Interviewer: What is the target, and what is the starting design?

Designer: The target is a Rieske domain-containing protein from Ferroplasmaceae, and the sequence may be one domain of it. Rieske domains typically hold an iron-sulfur cluster.

Target sequence: MLNKNYGFTFMWHNVIKDTDLKDGSIKGITIDGKPLLIIKKDNHVYALDLYCTHENTSLDEGFIENCSIVCPNHFASFDIKSGRVTAGPEGSDEKIKDLGFYQTKIEDGIIMVDF

The binder is a nanobody, a single antibody domain whose three loops, CDR1 to CDR3, usually do most of the gripping. Residues are numbered straight along each chain.

Starting design: QVQLQESGGGLVQAGGSLRLSCAASGSILSINTVGWYRQAPGKEREFVAGINSDGITKYADSVKGRFTISRDNAKNTVYLQMNSLKPEDTAVYYCAVHLSSRFALRLGNPNIKTYWGQGTQVTVSS

Backbone model:
Amino acid sequence: MLNKNYGFTFMWHNVIKDTDLKDGSIKGITIDGKPLLIIKKDNHVYALDLYCTHENTSLDEGFIENCSIVCPNHFASFDIKSGRVTAGPEGSDEKIKDLGFYQTKIEDGIIMVDF
Amino acid sequence: QVQLQESGGGLVQAGGSLRLSCAASGSILSINTVGWYRQAPGKEREFVAGINSDGITKYADSVKGRFTISRDNAKNTVYLQMNSLKPEDTAVYYCAVHLSSRFALRLGNPNIKTYWGQGTQVTVSS
Repeated sequence: MLNKNYGFTFMWHNVIKDTDLKDGSIKGITIDGKPLLIIKKDNHVYALDLYCTHENTSLDEGFIENCSIVCPNHFASFDIKSGRVTAGPEGSDEKIKDLGFYQTKIEDGIIMVDF
Repeated sequence: QVQLQESGGGLVQAGGSLRLSCAASGSILSINTVGWYRQAPGKEREFVAGINSDGITKYADSVKGRFTISRDNAKNTVYLQMNSLKPEDTAVYYCAVHLSSRFALRLGNPNIKTYWGQGTQVTVSS
């Protein structure tokens, strides 16, 4: 359930040191009960929902193809910059929802995520 | 400990075919998703083909209709049949296994979700 705090600042959460996440890597992490997928690509950091919207597979089990994170179960794919679906699950015509996408910043060497 | 061994690379003329193999001990390739990736000089490693534990496959657009991924569960081996090869297919080819979180935990390394082979060179001459 969303809090009706539109118009107020969201809360920035510390996640990990920027130097602990190598370029081209992904990490699943839960912060204050929020399961997140953290991606570093081309030295930019992105934050998405951790779980694939098809069958709830943890996306830290998957891989990056071009600018998409790909679920290893049925290869549903999501744009890493926006969380939008780039390919639906293979072997199915099922429509799936986009991933949640969260703002990131690096402050004092720490990756932070707003949610 | 997971060890993957690719084989079947080599030099081939454009239009030719090669069959790559990825072998491991035990059932790790039959119960996890397996991918083939390639890296050409000066480029990033890129996805080529994948097969999940149920046999569902995915291909990069650049190889659709030319490459086929398959698995022989009795031999714990995954194959990449490469037909109609082009000079642009020249690369080191890697297999990788993408572990489920449950399987990674059972191996004692829950934070390591992907294991890579050492690679096999494919060179396609014009």

Nothing here has been measured at the bench: the structures and the outcomes are all computed.

Interviewer: How does the starting design sit on the target?

Designer: CDR1 and CDR2 cover a patch around the target's P72, N73, H74 and F75. The binder's T33 hydrogen-bonds to the backbone of P72, and its N52 does the same to the backbone of N73. I56 rests against H74, F75 and E90, while K58 pairs with the target's E65. In CDR3, S101 hydrogen-bonds to E61 through both backbone and side chain, K113 pairs with D60, and H98 meets F63. The framework helps too: Y37 and F47 lean on F63, and E44 pairs with K41, though D42, also negative, is close by.

Interviewer: Round one makes two swaps: G to S at position 50 and S to N at position 100. What do the old residues do?

Designer: Little directly. G50 in CDR2 only grazes the target's F75, and S100 in CDR3 only grazes E61. The pair is predicted to bind far worse, so the working design stays as it is. The model no longer finds a dependable docked arrangement, so there are no new contacts to read. Both swaps add bulk in tight places, which may be the trouble, but this round can't say which one matters.

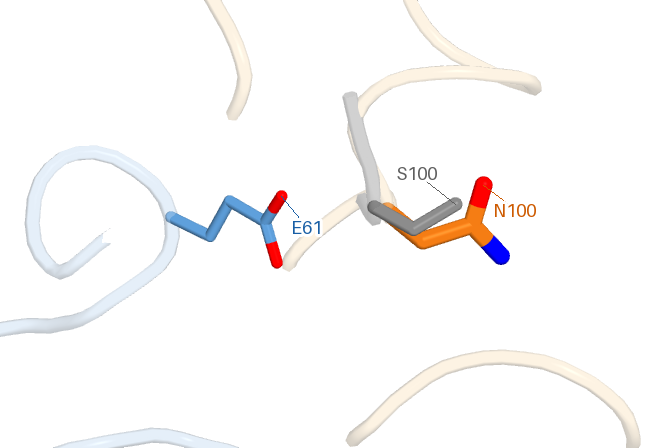
S to N at position 100, laid onto the earlier pose, with the old side chain gray, the new one orange and the target's E61 blue. In every panel, a dashed line is a polar contact in that particular model; a bond that most other predictions lack is treated as absent in the text.

Interviewer: Next, S to Y at position 100, alone.

Designer: The old serine is the same one, lightly touching E61. With tyrosine there, the design is predicted to bind far worse, and the working design is kept. Again no reliable docking emerges. Since this swap stands alone, the loss belongs to it, and the likely reason is size: a large aromatic ring replaces a very small side chain beside the target.

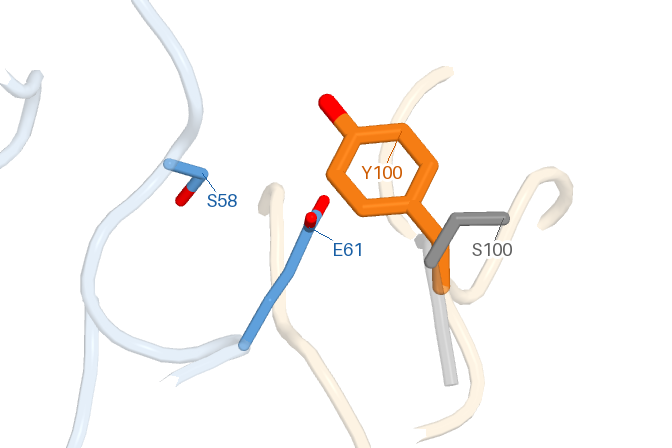
S to Y at position 100, laid onto the earlier pose, near the target's S58 and E61.

Interviewer: Then L to V at position 99.

Designer: L99 is the CDR3 neighbor of S100, and it too makes only slight contact with E61. This variant is predicted to bind better, so V99 joins the working design. Valine touches E61 just as lightly as leucine did, so the contacts don't explain the gain. Valine is a little smaller and still nonpolar, which may suit the loop itself.

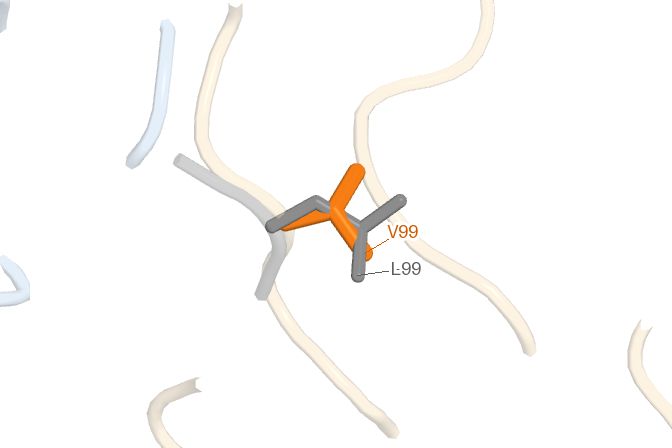
L to V at position 99, with no target residue close enough to be drawn.

Interviewer: Round four combines N to S at position 52 with S to T at position 100.

Designer: N52 matters on paper: its side chain hydrogen-bonds to the backbone of the target's N73, and it lies against F75. S100 still just brushes E61. Together the swaps are predicted to bind far worse and are dropped. No trustworthy pose remains. Serine is shorter than asparagine and may not reach N73, while threonine adds bulk at position 100; the two effects can't be separated here.

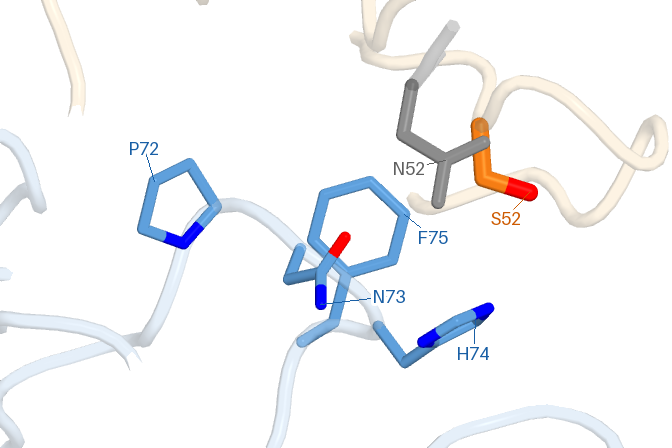
N to S at position 52, near the target's P72, N73, H74 and F75.

Interviewer: What about I to P at position 56?

Designer: I56, in CDR2, sits against the target's H74, F75 and E90. Proline in its place is predicted to bind far worse, and isoleucine stays. The model can't place this variant with confidence. Proline is nonpolar too, so greasiness alone isn't enough; its rigid ring probably disturbs the loop.

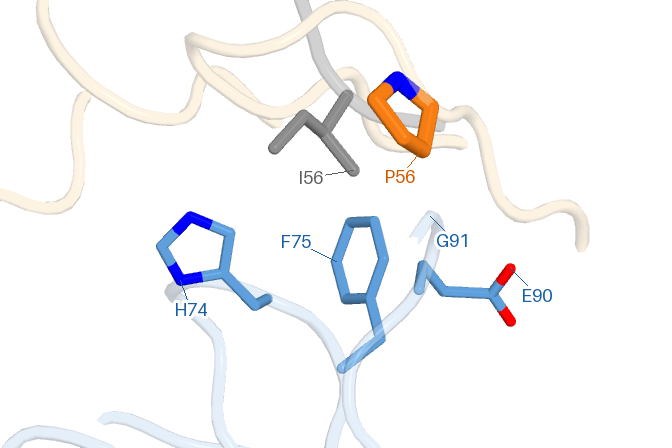
I to P at position 56, near the target's H74, F75, E90 and G91.

Interviewer: Round six changes neighbors: S to R at position 100 and S to N at position 101.

Designer: S100 makes its usual faint contact with E61. S101 does more, holding E61 with hydrogen bonds from its backbone and its side chain. The double swap is predicted to bind far worse, so both serines remain. No clear docking survives. Arginine's positive charge might have been expected to welcome E61, but its length may be too much for the space. The change at 101 may also share the blame.

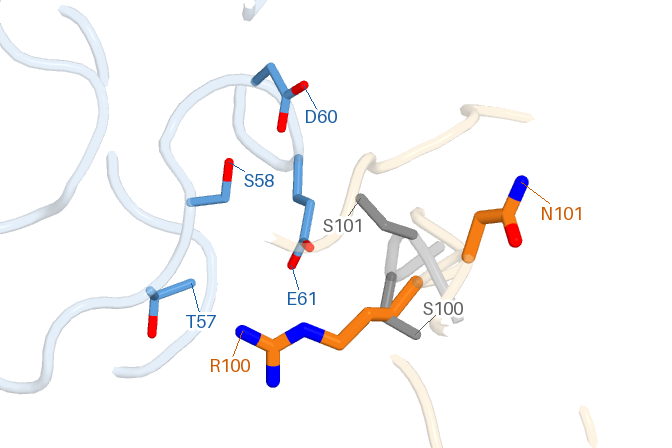
S to R at position 100 and S to N at position 101, laid onto the earlier pose, near the target's T57, S58, D60 and E61.

Interviewer: Now F to L at position 103.

Designer: F103 is in CDR3 but has no lasting contact with the target. The leucine version is predicted to bind better, and L103 is carried forward. Leucine doesn't touch the target either. What appears instead is a hydrogen bond from the binder's N111 to the target's K27. Perhaps losing the bulky ring lets the loop settle differently, but that is a guess.

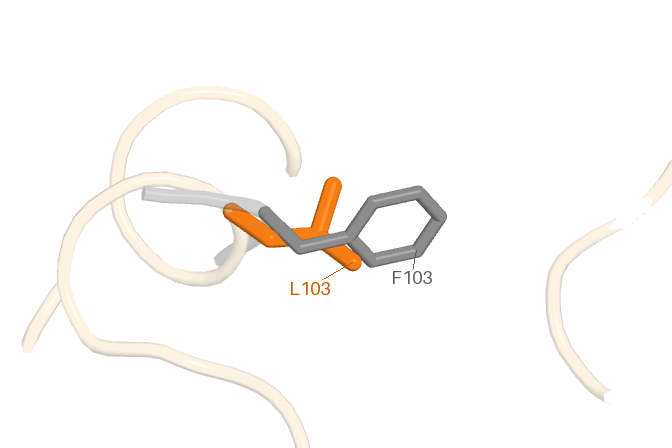
F to L at position 103, with no target residue close enough to be drawn.

Interviewer: Position 56 again, this time I to T.

Designer: The isoleucine still lies against H74, F75 and E90. Threonine is predicted to bind far worse, so I56 stays. Interestingly, threonine keeps contact with the same three residues. What changes is character: it is smaller and more polar, and probably a poorer partner for F75's ring.

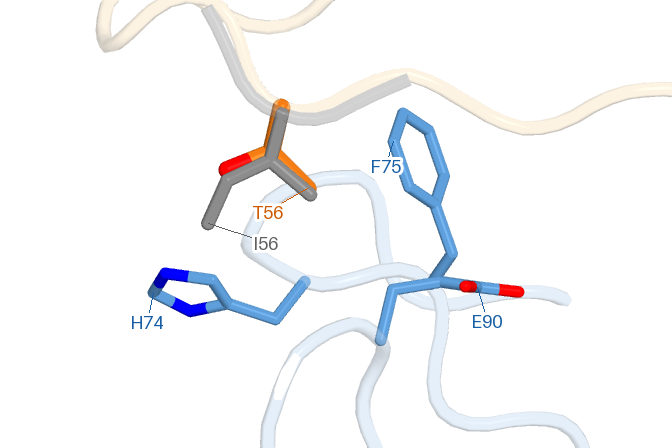
I to T at position 56, near the target's H74, F75 and E90.

Interviewer: Round nine pairs G to A at position 50 with N to S at position 52.

Designer: G50 barely meets F75, while N52 has its hydrogen bond to the backbone of N73 and its contact with F75. The pair is predicted to bind worse, though not drastically, and isn't kept. A50 now touches F63 and F75, and the binder's D54 gains a hydrogen bond to H74. But S52 keeps only F75, and E44 comes near the target's D23, another negative charge. The lost hydrogen bond to N73 is a plausible cause, though the change at 50 could contribute.

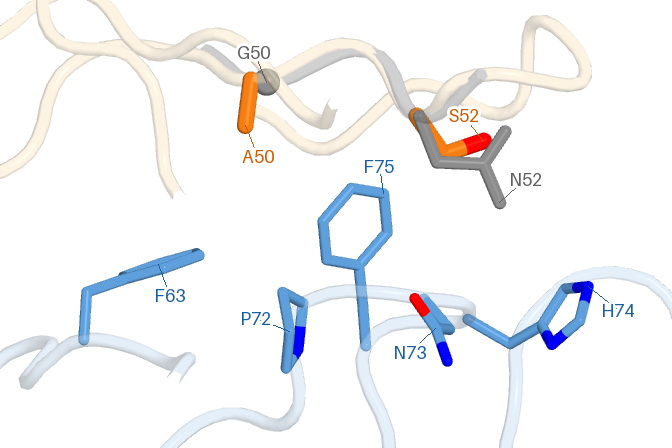
N to S at position 52 and G to A at position 50, near the target's F63, P72, N73, H74 and F75.

Interviewer: Next is T to D at position 33.

Designer: T33, in CDR1, hydrogen-bonds to the backbone of P72 and rests against P72 and F75. Aspartate is predicted to bind far worse, so threonine stays. The model offers no firm pose. A likely reason is that a negative charge sits poorly against nonpolar P72 and F75.

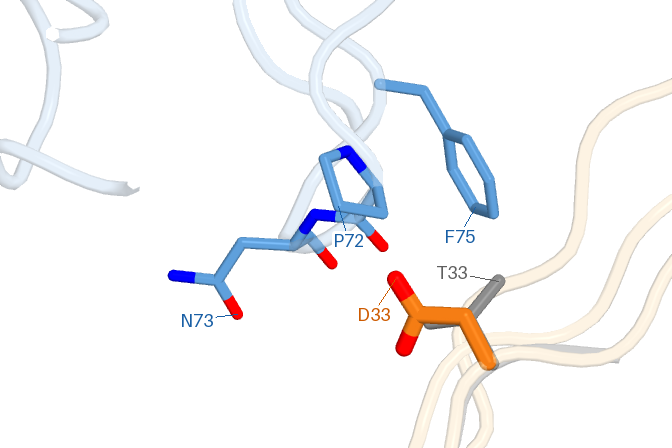
T to D at position 33, laid onto the earlier pose, near the target's P72, N73 and F75.

Interviewer: And K to S at position 113?

Designer: K113 is the CDR3 lysine that pairs with the target's D60 and also lies against E61. Serine is predicted to bind far worse and is rejected. Here the model shows a changed interface: S113 only skims I26, E44 no longer pairs with K41, and S101 loses its backbone hydrogen bond to E61. Serine has no charge to offer D60, which probably weakens the hold on this acidic spot.

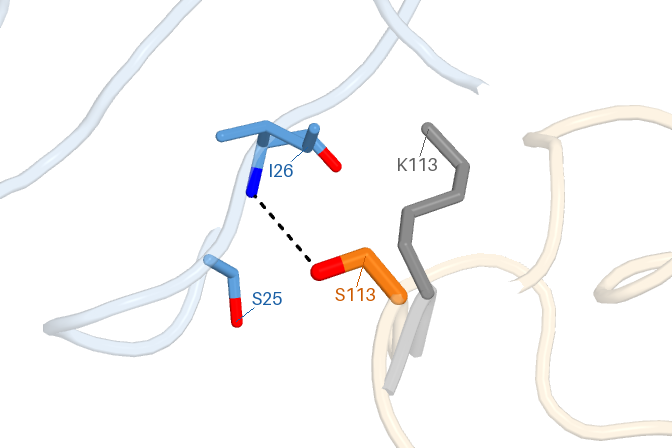
K to S at position 113, with the old binder laid onto the new pose, near the target's S25 and I26.

Interviewer: Round twelve has T to K at position 57 and N to E at position 111.

Designer: T57, in CDR2, just touches F75 and E90. N111, in CDR3, has the hydrogen bond to K27 that came with L103. The two swaps together are predicted to bind better, and both enter the working design. K57 touches the target as lightly as threonine did, while E111 forms a salt bridge with K27. Opposite charges there offer a sensible reason, but the pair alone doesn't prove which swap helps.

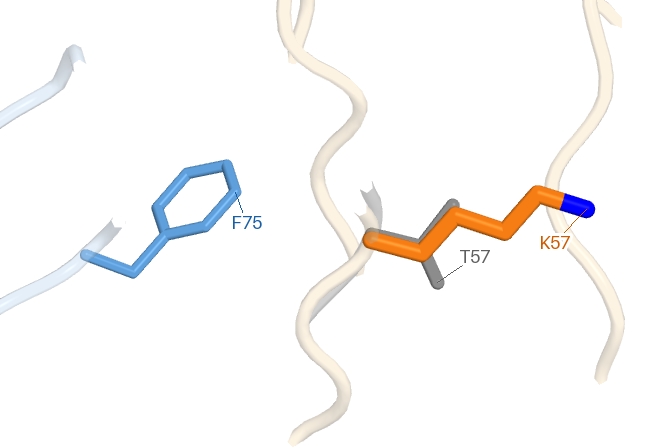
T to K at position 57, near the target's F75.

Interviewer: So now K to T at position 57, with E111 left in place.

Designer: That tests the question. K57 has only faint contact with F75 and E90. Going back to threonine is predicted to bind about equally well, so the working design keeps K57. T57 makes the same faint contacts. The lysine therefore seems to add little, and the previous gain more likely comes from E111.

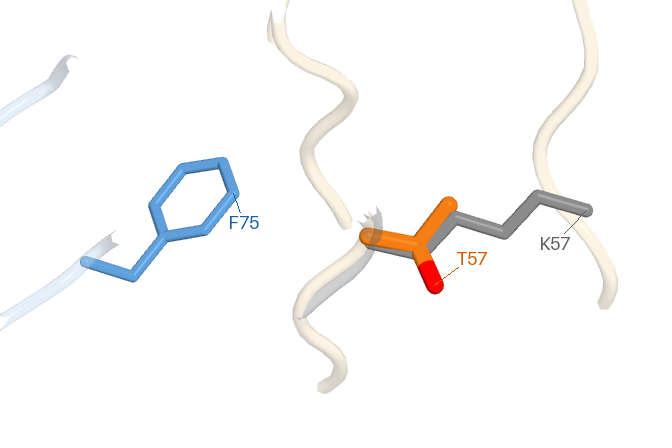
K to T at position 57, near the target's F75.

Interviewer: K to S at position 113 returns, now with E111 and K57 present.

Designer: K113 still pairs with D60 and lies against E61. Once more, serine is predicted to bind far worse, and lysine stays. This time no dependable pose appears at all. The loss of positive charge beside D60 remains the simplest explanation, and E111 doesn't make up for it.

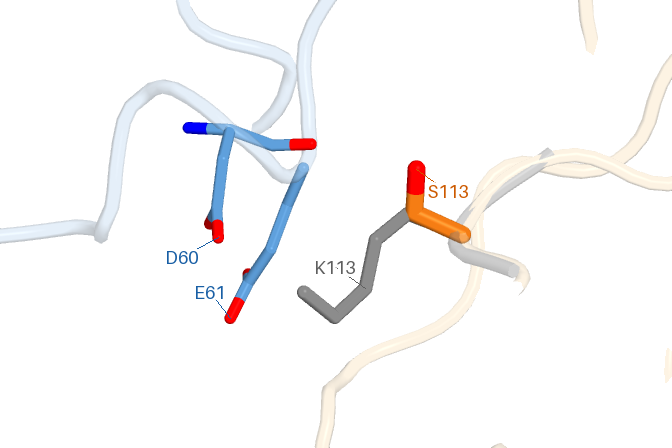
K to S at position 113, laid onto the earlier pose, near the target's D60 and E61.

Interviewer: Then I to L at position 51.

Designer: I51, in CDR2, only just reaches F75. Leucine is predicted to bind worse, so isoleucine is retained. L51 has the same marginal contact, so the interface doesn't account for the drop. The two side chains are equal in size and both nonpolar; their different shape may matter within the binder.

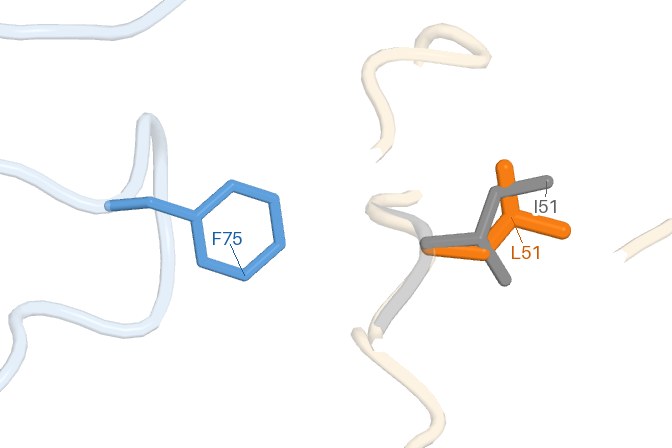
I to L at position 51, near the target's F75.

Interviewer: Round sixteen joins T to S at position 33 with G to D at position 50.

Designer: T33 has its hydrogen bond to the backbone of P72 and its contact with P72 and F75; G50 merely grazes F75. The pair is predicted to bind far worse, and the working design stands. No convincing pose is left. Aspartate brings charge and bulk close to F75, a likely problem, but serine also gives up threonine's methyl group, so the blame can't be assigned.

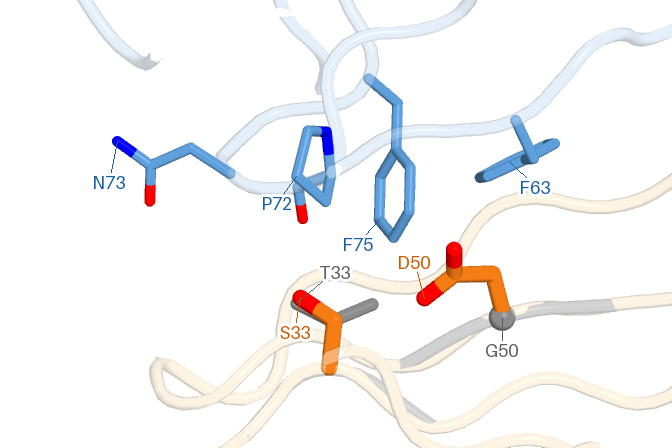
T to S at position 33 and G to D at position 50, laid onto the earlier pose, near the target's F63, P72, N73 and F75.

Interviewer: Where does that leave the best design?

Designer: It carries V99, L103, K57 and E111, and is predicted to bind far better than the start. The original contacts largely persist, with the salt bridge from E111 to K27 added.

Final design: QVQLQESGGGLVQAGGSLRLSCAASGSILSINTVGWYRQAPGKEREFVAGINSDGIKKYADSVKGRFTISRDNAKNTVYLQMNSLKPEDTAVYYCAVHVSSRLALRLGNPEIKTYWGQGTQVTVSS

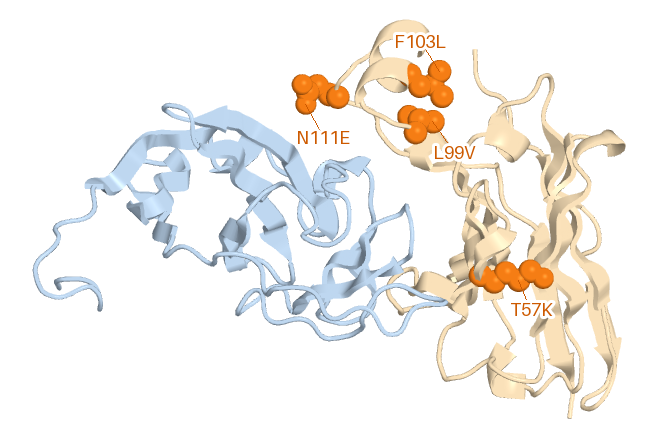
The whole final complex, with the target pale blue, the binder pale orange and the side chains that differ from the start shown as orange spheres.

Interviewer: What does this target want from a binder?

Designer: The predictions favor matching charges around a nonpolar center. Near F75, keep isoleucine at 56: proline and threonine both fare far worse. Threonine at 33 suits P72 and F75, and aspartate there is to be avoided; serine is tested only alongside another swap. Asparagine at 52 looks useful for its hydrogen bond to N73, though serine there is never tried alone.

On the acidic side, keep lysine at 113 for D60, since serine fails twice. Near K27, a negative side chain at 111 appears to help. Position 100 seems to want small serine: tyrosine fails alone, and asparagine, threonine and arginine fail in company. Keeping S101 beside it is prudent, but its own role isn't isolated. The same caution covers glycine at 50, where every replacement arrives with a partner.

Finally, V99 and L103 are predicted to help with little or no direct contact, and leucine at 51 to hurt without changing any. Residues that hardly touch the target can still matter, and here the contacts don't tell us why.